# Substitutions in a minibinder directed at an SRPBCC family protein

The target was an SRPBCC family protein from Alphaproteobacteria, or possibly a single domain of it, and the binder was a 63-residue minibinder. All structures and binding effects described here were predicted by computation, and none was measured.

Target sequence: MNKYGEVLEDGSLYFVRELPGDIERAWAWIAEGEKRAQWLCGGGDVQRAGETIKFEFQHKNLTPHEETIPEKYKEMDNGVSFDVDVTACEPPHRLVIWWPSPEGSNEIEFRLSEQNGKVKLELIQRGEIPAEHFLGSCAGWHTHLDIMADKMSGETPKPFWSTHEAFFQEYKARIKDHLASLK

Starting binder sequence: MRKLTKKEKKLIREAIREARANGLDVDLDDIIGYYFKGDAVILAIDKDGDIKTITYKKKRRRR

Predicted structure:
Amino acid sequence: MNKYGEVLEDGSLYFVRELPGDIERAWAWIAEGEKRAQWLCGGGDVQRAGETIKFEFQHKNLTPHEETIPEKYKEMDNGVSFDVDVTACEPPHRLVIWWPSPEGSNEIEFRLSEQNGKVKLELIQRGEIPAEHFLGSCAGWHTHLDIMADKMSGETPKPFWSTHEAFFQEYKARIKDHLASLK
Amino acid sequence: MRKLTKKEKKLIREAIREARANGLDVDLDDIIGYYFKGDAVILAIDKDGDIKTITYKKKRRRR
């Protein structure tokens, strides 16, 4: 299973993970604010389409490691909070939220399925990611999803910001390699 | 990353060429993101931590 984000034909950013336990557990880790806070963000529980719920991000709570936040992300140091709209909620298989972004790429879809006796999570951020946010989106989702899988497996995740920066450089190298044919 | 079409590759090359013609010191290796909208491409360029966005749209013309 390729853990790296891929860009689909329509420009959407796609990730996939295999998760331990059953699909109802995986659903709880997306829908319940307390469980979701362990890998992504706290705030409201997702119960039904049509709701507006608060997402509350506090990156220092995601791992047991103390880190200095990189300068380019310093505005997030005390947490970030915003409202999202739940546009679809089909437990235990599908959650779609509308993420506020004035530049587009607003729709985030989580899909859960059972495949070969295992739980598969697909994350799709629909529409082309604004160019200045692309590497950050790749590194961010990759790091958050790794933390999710680690914590659900009883493993200690790596430090958030150092891991995020390492993936940022890996994705940057992948863009460079991808564009090499244009030289 | 998805495979770029010939049209998309051409747009990126043209965007860099135009940026250089306008005095921007930019190279393909400086690209940290891109996306396409119709006949346009938007590039994010990182030059030593100085991030800029370039928008390039090809004018329609007969060849």

The site on the target centred on two helical stretches, Ala131 to Leu135 and Tyr171 to Leu182, which offered mostly nonpolar side chains alongside Lys172, Lys176 and His178. Around them lay Glu6 to Gly11 and loop residues including Glu128 to Pro130 and Lys183. Each variant was built on the best design available at that point, termed the template, and compared with it.

## 1. R2N and T53A

R2N with T53A was predicted to weaken binding, and the starting design remained the template. The binder's loop residue Arg2 had rested against target Glu9 and formed a backbone hydrogen bond to His178, while Thr53, in its third strand, only grazed target Glu132. Asparagine may have been a poorer neighbour for the acidic Glu9, but the variant could not be positioned reliably, so its contacts were unknown.

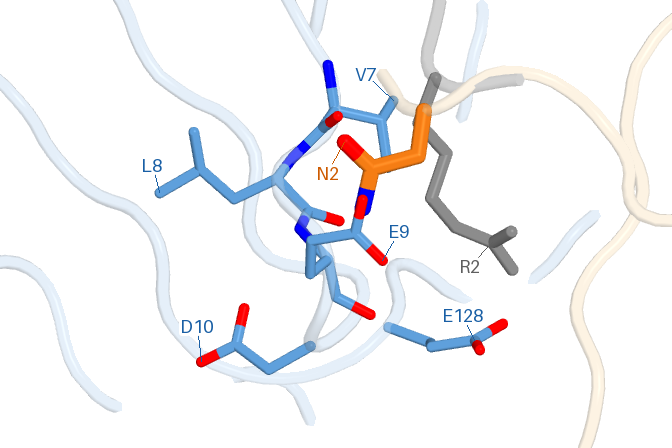
R2N, with the variant laid onto the earlier pose, showing the old side chain in gray, the new one in orange and target Val7, Leu8, Glu9, Asp10 and Glu128 in blue. Only one of the repeated predictions is pictured each time, with dashes for its possible hydrogen bonds; only those that persist from model to model count as bonds in the text.

## 2. M1Y and Y35S

In the model, M1Y with Y35S appeared to leave the binder no better or worse at binding, and the template stood. At the binder's N-terminus, Tyr1 kept the methionine's contacts with target Phe134, Ile175 and His178 and also reached Val7 and Arg174. In the first strand, Tyr35 had covered target Glu128, Pro130 and Ala131, whereas the small serine only brushed that region. The substitutions may have been individually neutral or may have cancelled.

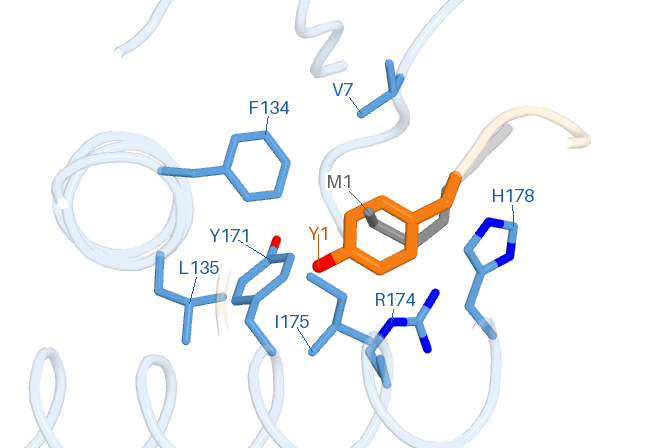
M1Y among target residues including Val7, Phe134, Arg174, Ile175 and His178.

## 3. I16L and Y35S

Given I16L and Y35S, the binder was predicted to bind better, and this variant became the template. Position 16, in the binder's helix, made no lasting target contact as either residue. Ser35 retained only target Glu128, while binder Leu28 gained Leu179 and Thr53 met Glu132. A smaller residue 35 may have let the binder settle differently, or leucine may have stabilised the helix.

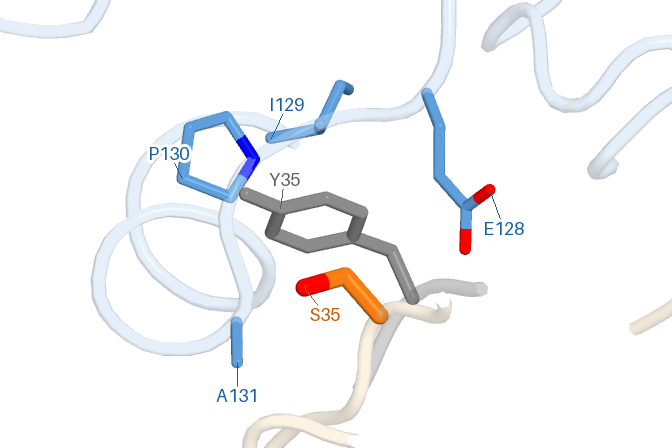
Y35S beside target Glu128, Ile129, Pro130 and Ala131.

## 4. M1Y and G33A

The M1Y, G33A variant was expected to bind far more weakly than the template and was discarded. Tyr1 added target Val7 but lacked the backbone hydrogen bond that Met1 had made to Glu6. In the binder's first strand, Ala33 lay against target Ala131 and Phe134, where glycine had only skimmed Ala131 and Ile175. Binder Thr53 lost Glu132, but these modest shifts did not readily explain so large a decline.

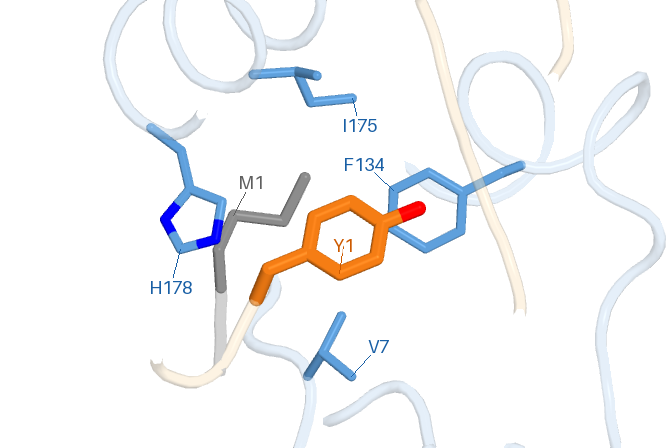
M1Y with target Val7, Phe134, Ile175 and His178.

## 5. K9Q and G33A

K9Q with G33A strengthened predicted binding, and both were carried forward. In the binder's helix, Gln9 touched target Leu182 as lysine had. The methyl group of Ala33 met target Ala131, and nearby Ser35 gained Pro130, Ala131 and a hydrogen bond to the Ala131 backbone, although binder Ile12 and Ala44 lost contacts. Alanine plausibly filled a small nonpolar gap. This cast suspicion on Tyr1 in the previous variant, though Gln9 might have supplied the benefit here.

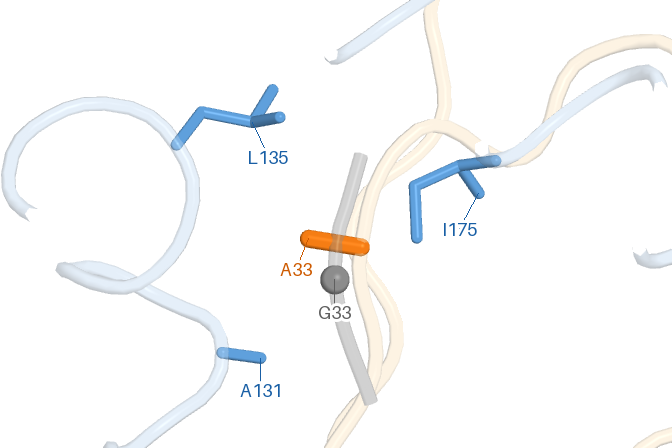
G33A near target Ala131, Leu135 and Ile175.

## 6. M1Y and D46E

As modelled, M1Y with D46E left the binder much worse at binding, and neither was retained. Tyr1 added target Arg174 and a hydrogen bond to the Tyr171 backbone. In the binder's second strand, Glu46 formed a salt bridge with target Lys172, where the template's aspartate had no steady partner. Meanwhile, binder Lys37 lost its backbone hydrogen bond to Glu128, and Val41 and Leu43 left Ala131. New polar contacts thus did not guarantee a better prediction.

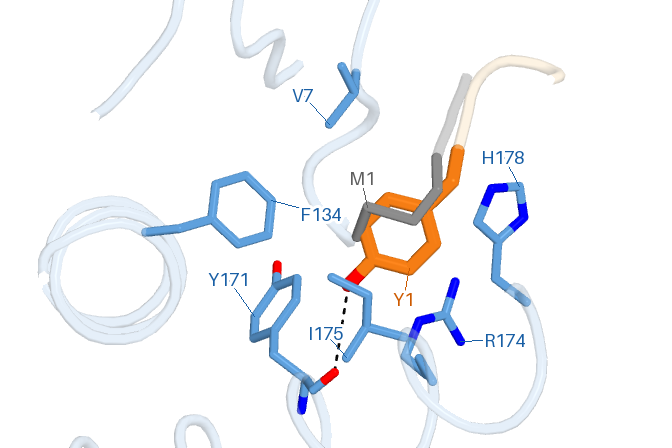
M1Y among target residues including Phe134, Tyr171, Arg174, Ile175 and His178.

## 7. M1Y and I42E

With M1Y and I42E, the binder was predicted to bind far worse, so the template was kept. Tyr1 again reached target Arg174 and the Tyr171 backbone, and also bonded to Glu6. In the binder's second strand, Glu42 hydrogen-bonded to the backbone of target Ala131, where isoleucine had made no stable contact. Binder Ser35 exchanged its bond to that backbone for one to Ile129, and Lys37 lost Glu128. The glutamate may have disturbed this network, but its effect could not be separated from that of Tyr1.

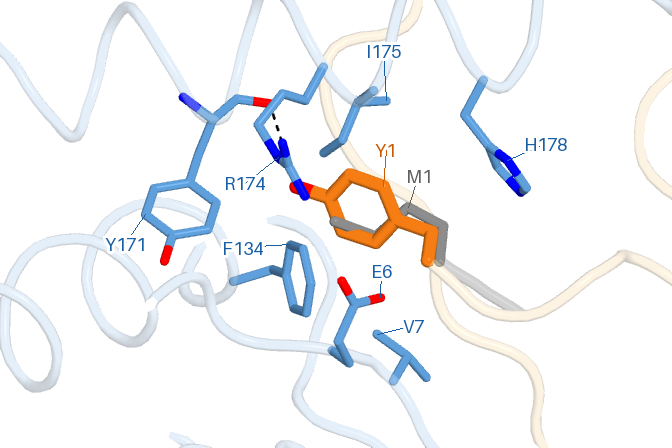
M1Y with target residues including Glu6, Val7, Phe134, Tyr171 and Arg174.

## 8. I12V and I45V

Much weaker binding was expected of the I12V, I45V variant, which was set aside. In the binder's helix, valine lost the faint contact of Ile12 with target Leu179, while in the second strand Val45 still touched Lys172. Binder Asp30 gained a salt bridge with Lys176, but Arg2 lost Val7, Glu9 and its bond to His178. Removing a carbon from each side chain may have loosened the binder's own packing and shifted its pose.

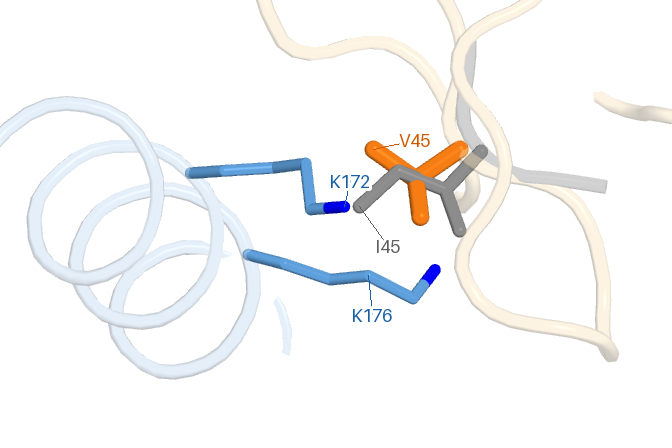
I45V near target Lys172 and Lys176, with the old binder laid onto the new pose.

## 9. Q9R and V41L

Q9R with V41L sharply weakened computed binding, leaving the template in place. The binder's Arg9 kept target Leu182, but Leu41, in the second strand, lost the valine's contact with Ala131. The hydrogen bonds from binder Ser35 to Ala131 and from Lys37 to Glu128 also disappeared. Leucine, which favours strands less than valine does, may have unsettled this region, although the added charge at position 9 could also have contributed.

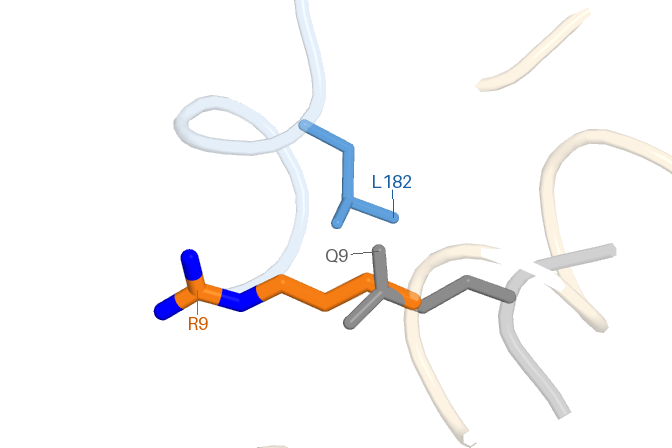
Q9R beside target Leu182.

## 10. I32V and K37N

In the model, I32V with K37N made the binder far poorer at binding, and the pair was dropped. Both positions lay in the binder's first strand. Val32 still met target Leu135 and Lys172, and Asn37 kept the backbone hydrogen bond to Glu128, so the contacts offered no explanation. Less complete nonpolar packing, or the loss of a positive charge near an acidic loop, were possible causes.

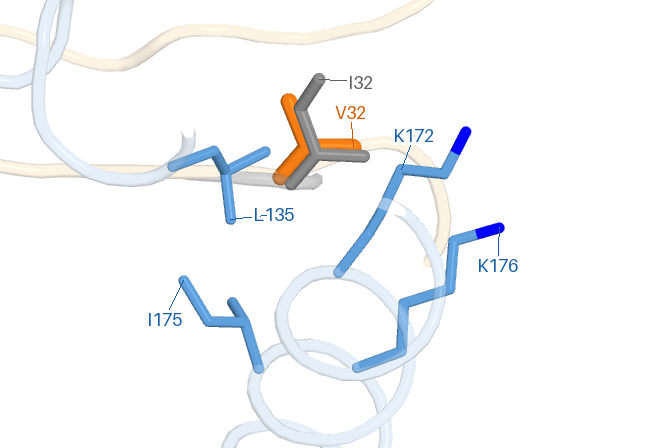
I32V with target Leu135, Lys172, Ile175 and Lys176.

## 11. I31V and S35N

Given I31V and S35N, the binder was predicted to bind much worse, and the template was unchanged. The binder's loop residue Ile31 had rested on target Leu179, and Ser35 had fitted against Glu128, Pro130 and Ala131 while bonding to the Ala131 backbone. No trustworthy pose emerged for the variant, so any disruption of these contacts remained conjecture. Bulk alone was an unlikely cause, since position 35 had once held tyrosine.

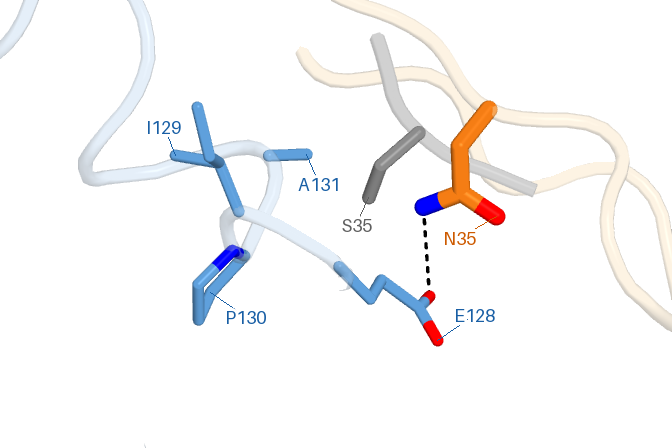
S35N beside target Glu128, Ile129, Pro130 and Ala131.

## 12. D46E and I51V

The D46E, I51V variant was expected to bind more tightly than the template and replaced it. The binder's Glu46 formed a salt bridge with target Lys172, presumably helped by its extra methylene, while position 51, in the third strand, stayed clear of the target. Binder Ile12 regained Leu182, Asp29 bonded to Lys176 through backbone, and Ala33 met Phe134. The losses at binder Lys37, Val41 and Leu43 seen in variant 6 recurred, suggesting that Tyr1 had been the liability there, although Val51 may have helped here.

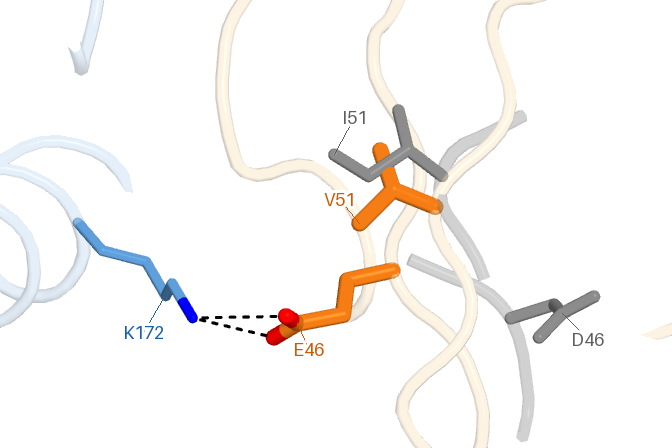
D46E and I51V with target Lys172, the old binder laid onto the new pose.

## 13. M1Y and I42E

On the updated template, M1Y with I42E greatly weakened predicted binding and was again rejected. The binder's Tyr1 gained target Val7, Arg174 and the Tyr171 backbone but gave up Glu6. Ile42 had by now settled against target Ala131, and Glu42 kept that contact while hydrogen-bonding to its backbone. Binder Ser35 once more lost its own bond to Ala131, consistent with competition between the two side chains.

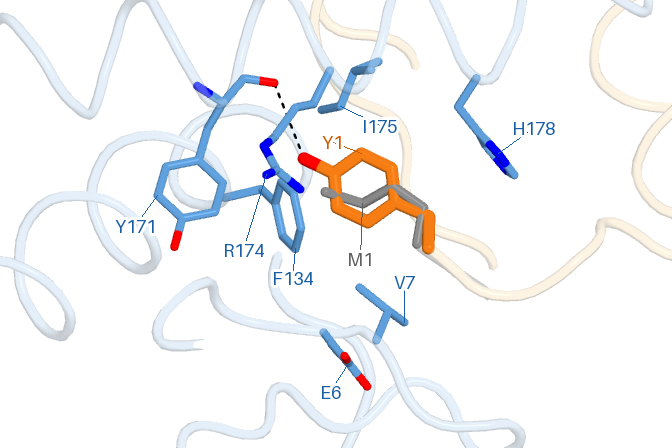
M1Y with target residues including Glu6, Val7, Tyr171, Arg174 and His178.

## 14. L28E and Y34F

L28E with Y34F appeared, as modelled, to leave the binder far worse at binding, and the template stood. The binder's loop residue Leu28 had spanned target Leu179, Leu182 and Lys183, but glutamate kept only Leu182. In the first strand, Phe34 retained Leu179 and lost the tyrosine's contact with Ile175. A charge against the target's leucines was probably costly, though the missing hydroxyl may also have mattered.

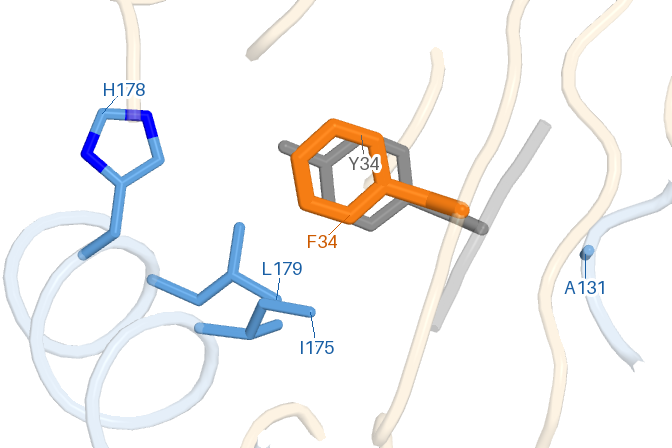
Y34F near target Ala131, Ile175, His178 and Leu179.

## 15. M1Y and K10E

With M1Y and K10E, the binder was predicted to bind much worse, and neither was adopted. Tyr1 kept target Phe134, Ile175 and His178 but lost the bond to Glu6, while binder Tyr34 gained His178. Position 10, in the binder's helix, had no persistent target contact before or after. This again pointed to tyrosine at position 1, although the charge reversal could have acted indirectly, and Tyr1 had been tolerated alongside Y35S in variant 2.

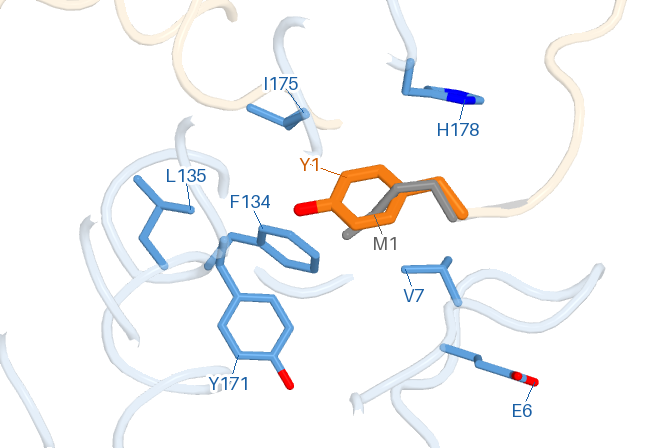
M1Y among target residues including Glu6, Phe134, Ile175 and His178.

## 16. Y34M and D48N

The Y34M, D48N variant was expected to bind far more weakly than the template and was not kept. Like phenylalanine, Met34 in the binder held target Leu179 but lost Ile175, and Met1 also lost its bond to Glu6. The binder's loop position 48 remained away from the target. The repeated loss of Ile175 suggested that tyrosine suited position 34, though neither replacement was tested alone.

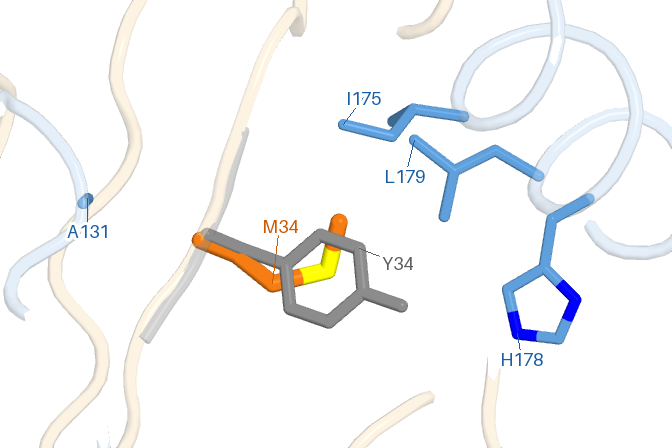
Y34M near target Ala131, Ile175, His178 and Leu179.

## What the predictions favoured

The best design was variant 12, carrying K9Q, I16L, G33A, Y35S, D46E and I51V. It was predicted to bind far better than the starting design, and its modelled interface was confident.

Final binder sequence: MRKLTKKEQKLIREALREARANGLDVDLDDIIAYSFKGDAVILAIEKDGDVKTITYKKKRRRR

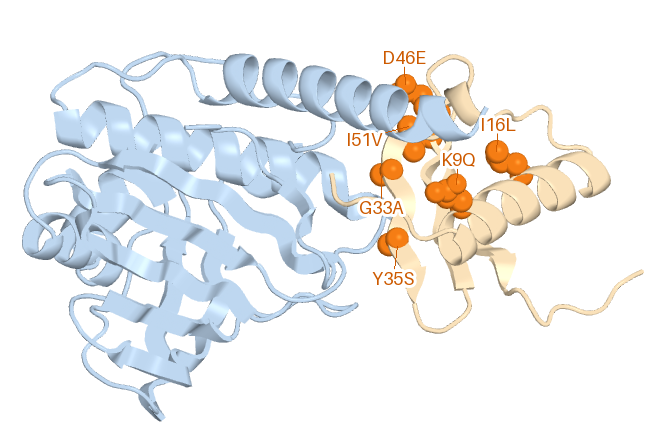
The final complex, with the target in pale blue, the binder in pale orange and the side chains that differ from the start as orange spheres.

Because substitutions came in pairs, preferences at single positions remained inferences. The predictions favoured nonpolar coverage of the target's helices: binder Met1 against Phe134, Ile175 and His178, Ile32 against Leu135, and Leu28, Ile31 and Tyr34 around Leu179, with Gln9, Ile12 and Arg13 meeting Leu182. Near target Ala131 they favoured small residues, namely Ala33 and a hydrogen-bonding Ser35, supported by Ile42 and Ala44. Complementary charges lay around this core, with binder Glu46 paired to Lys172, Asp29 to Lys183 and Lys37 to Glu103, while Arg2 lay along Val7 to Glu9.

The predictions argued against tyrosine at binder position 1 despite its often wider contacts, glutamate at 28 or 42, asparagine at 2, 35 or 37, and replacing Tyr34. They also disfavoured the variants that shortened Ile12, Ile31, Ile32 or Ile45 to valine, and the one pairing Arg9 with Leu41.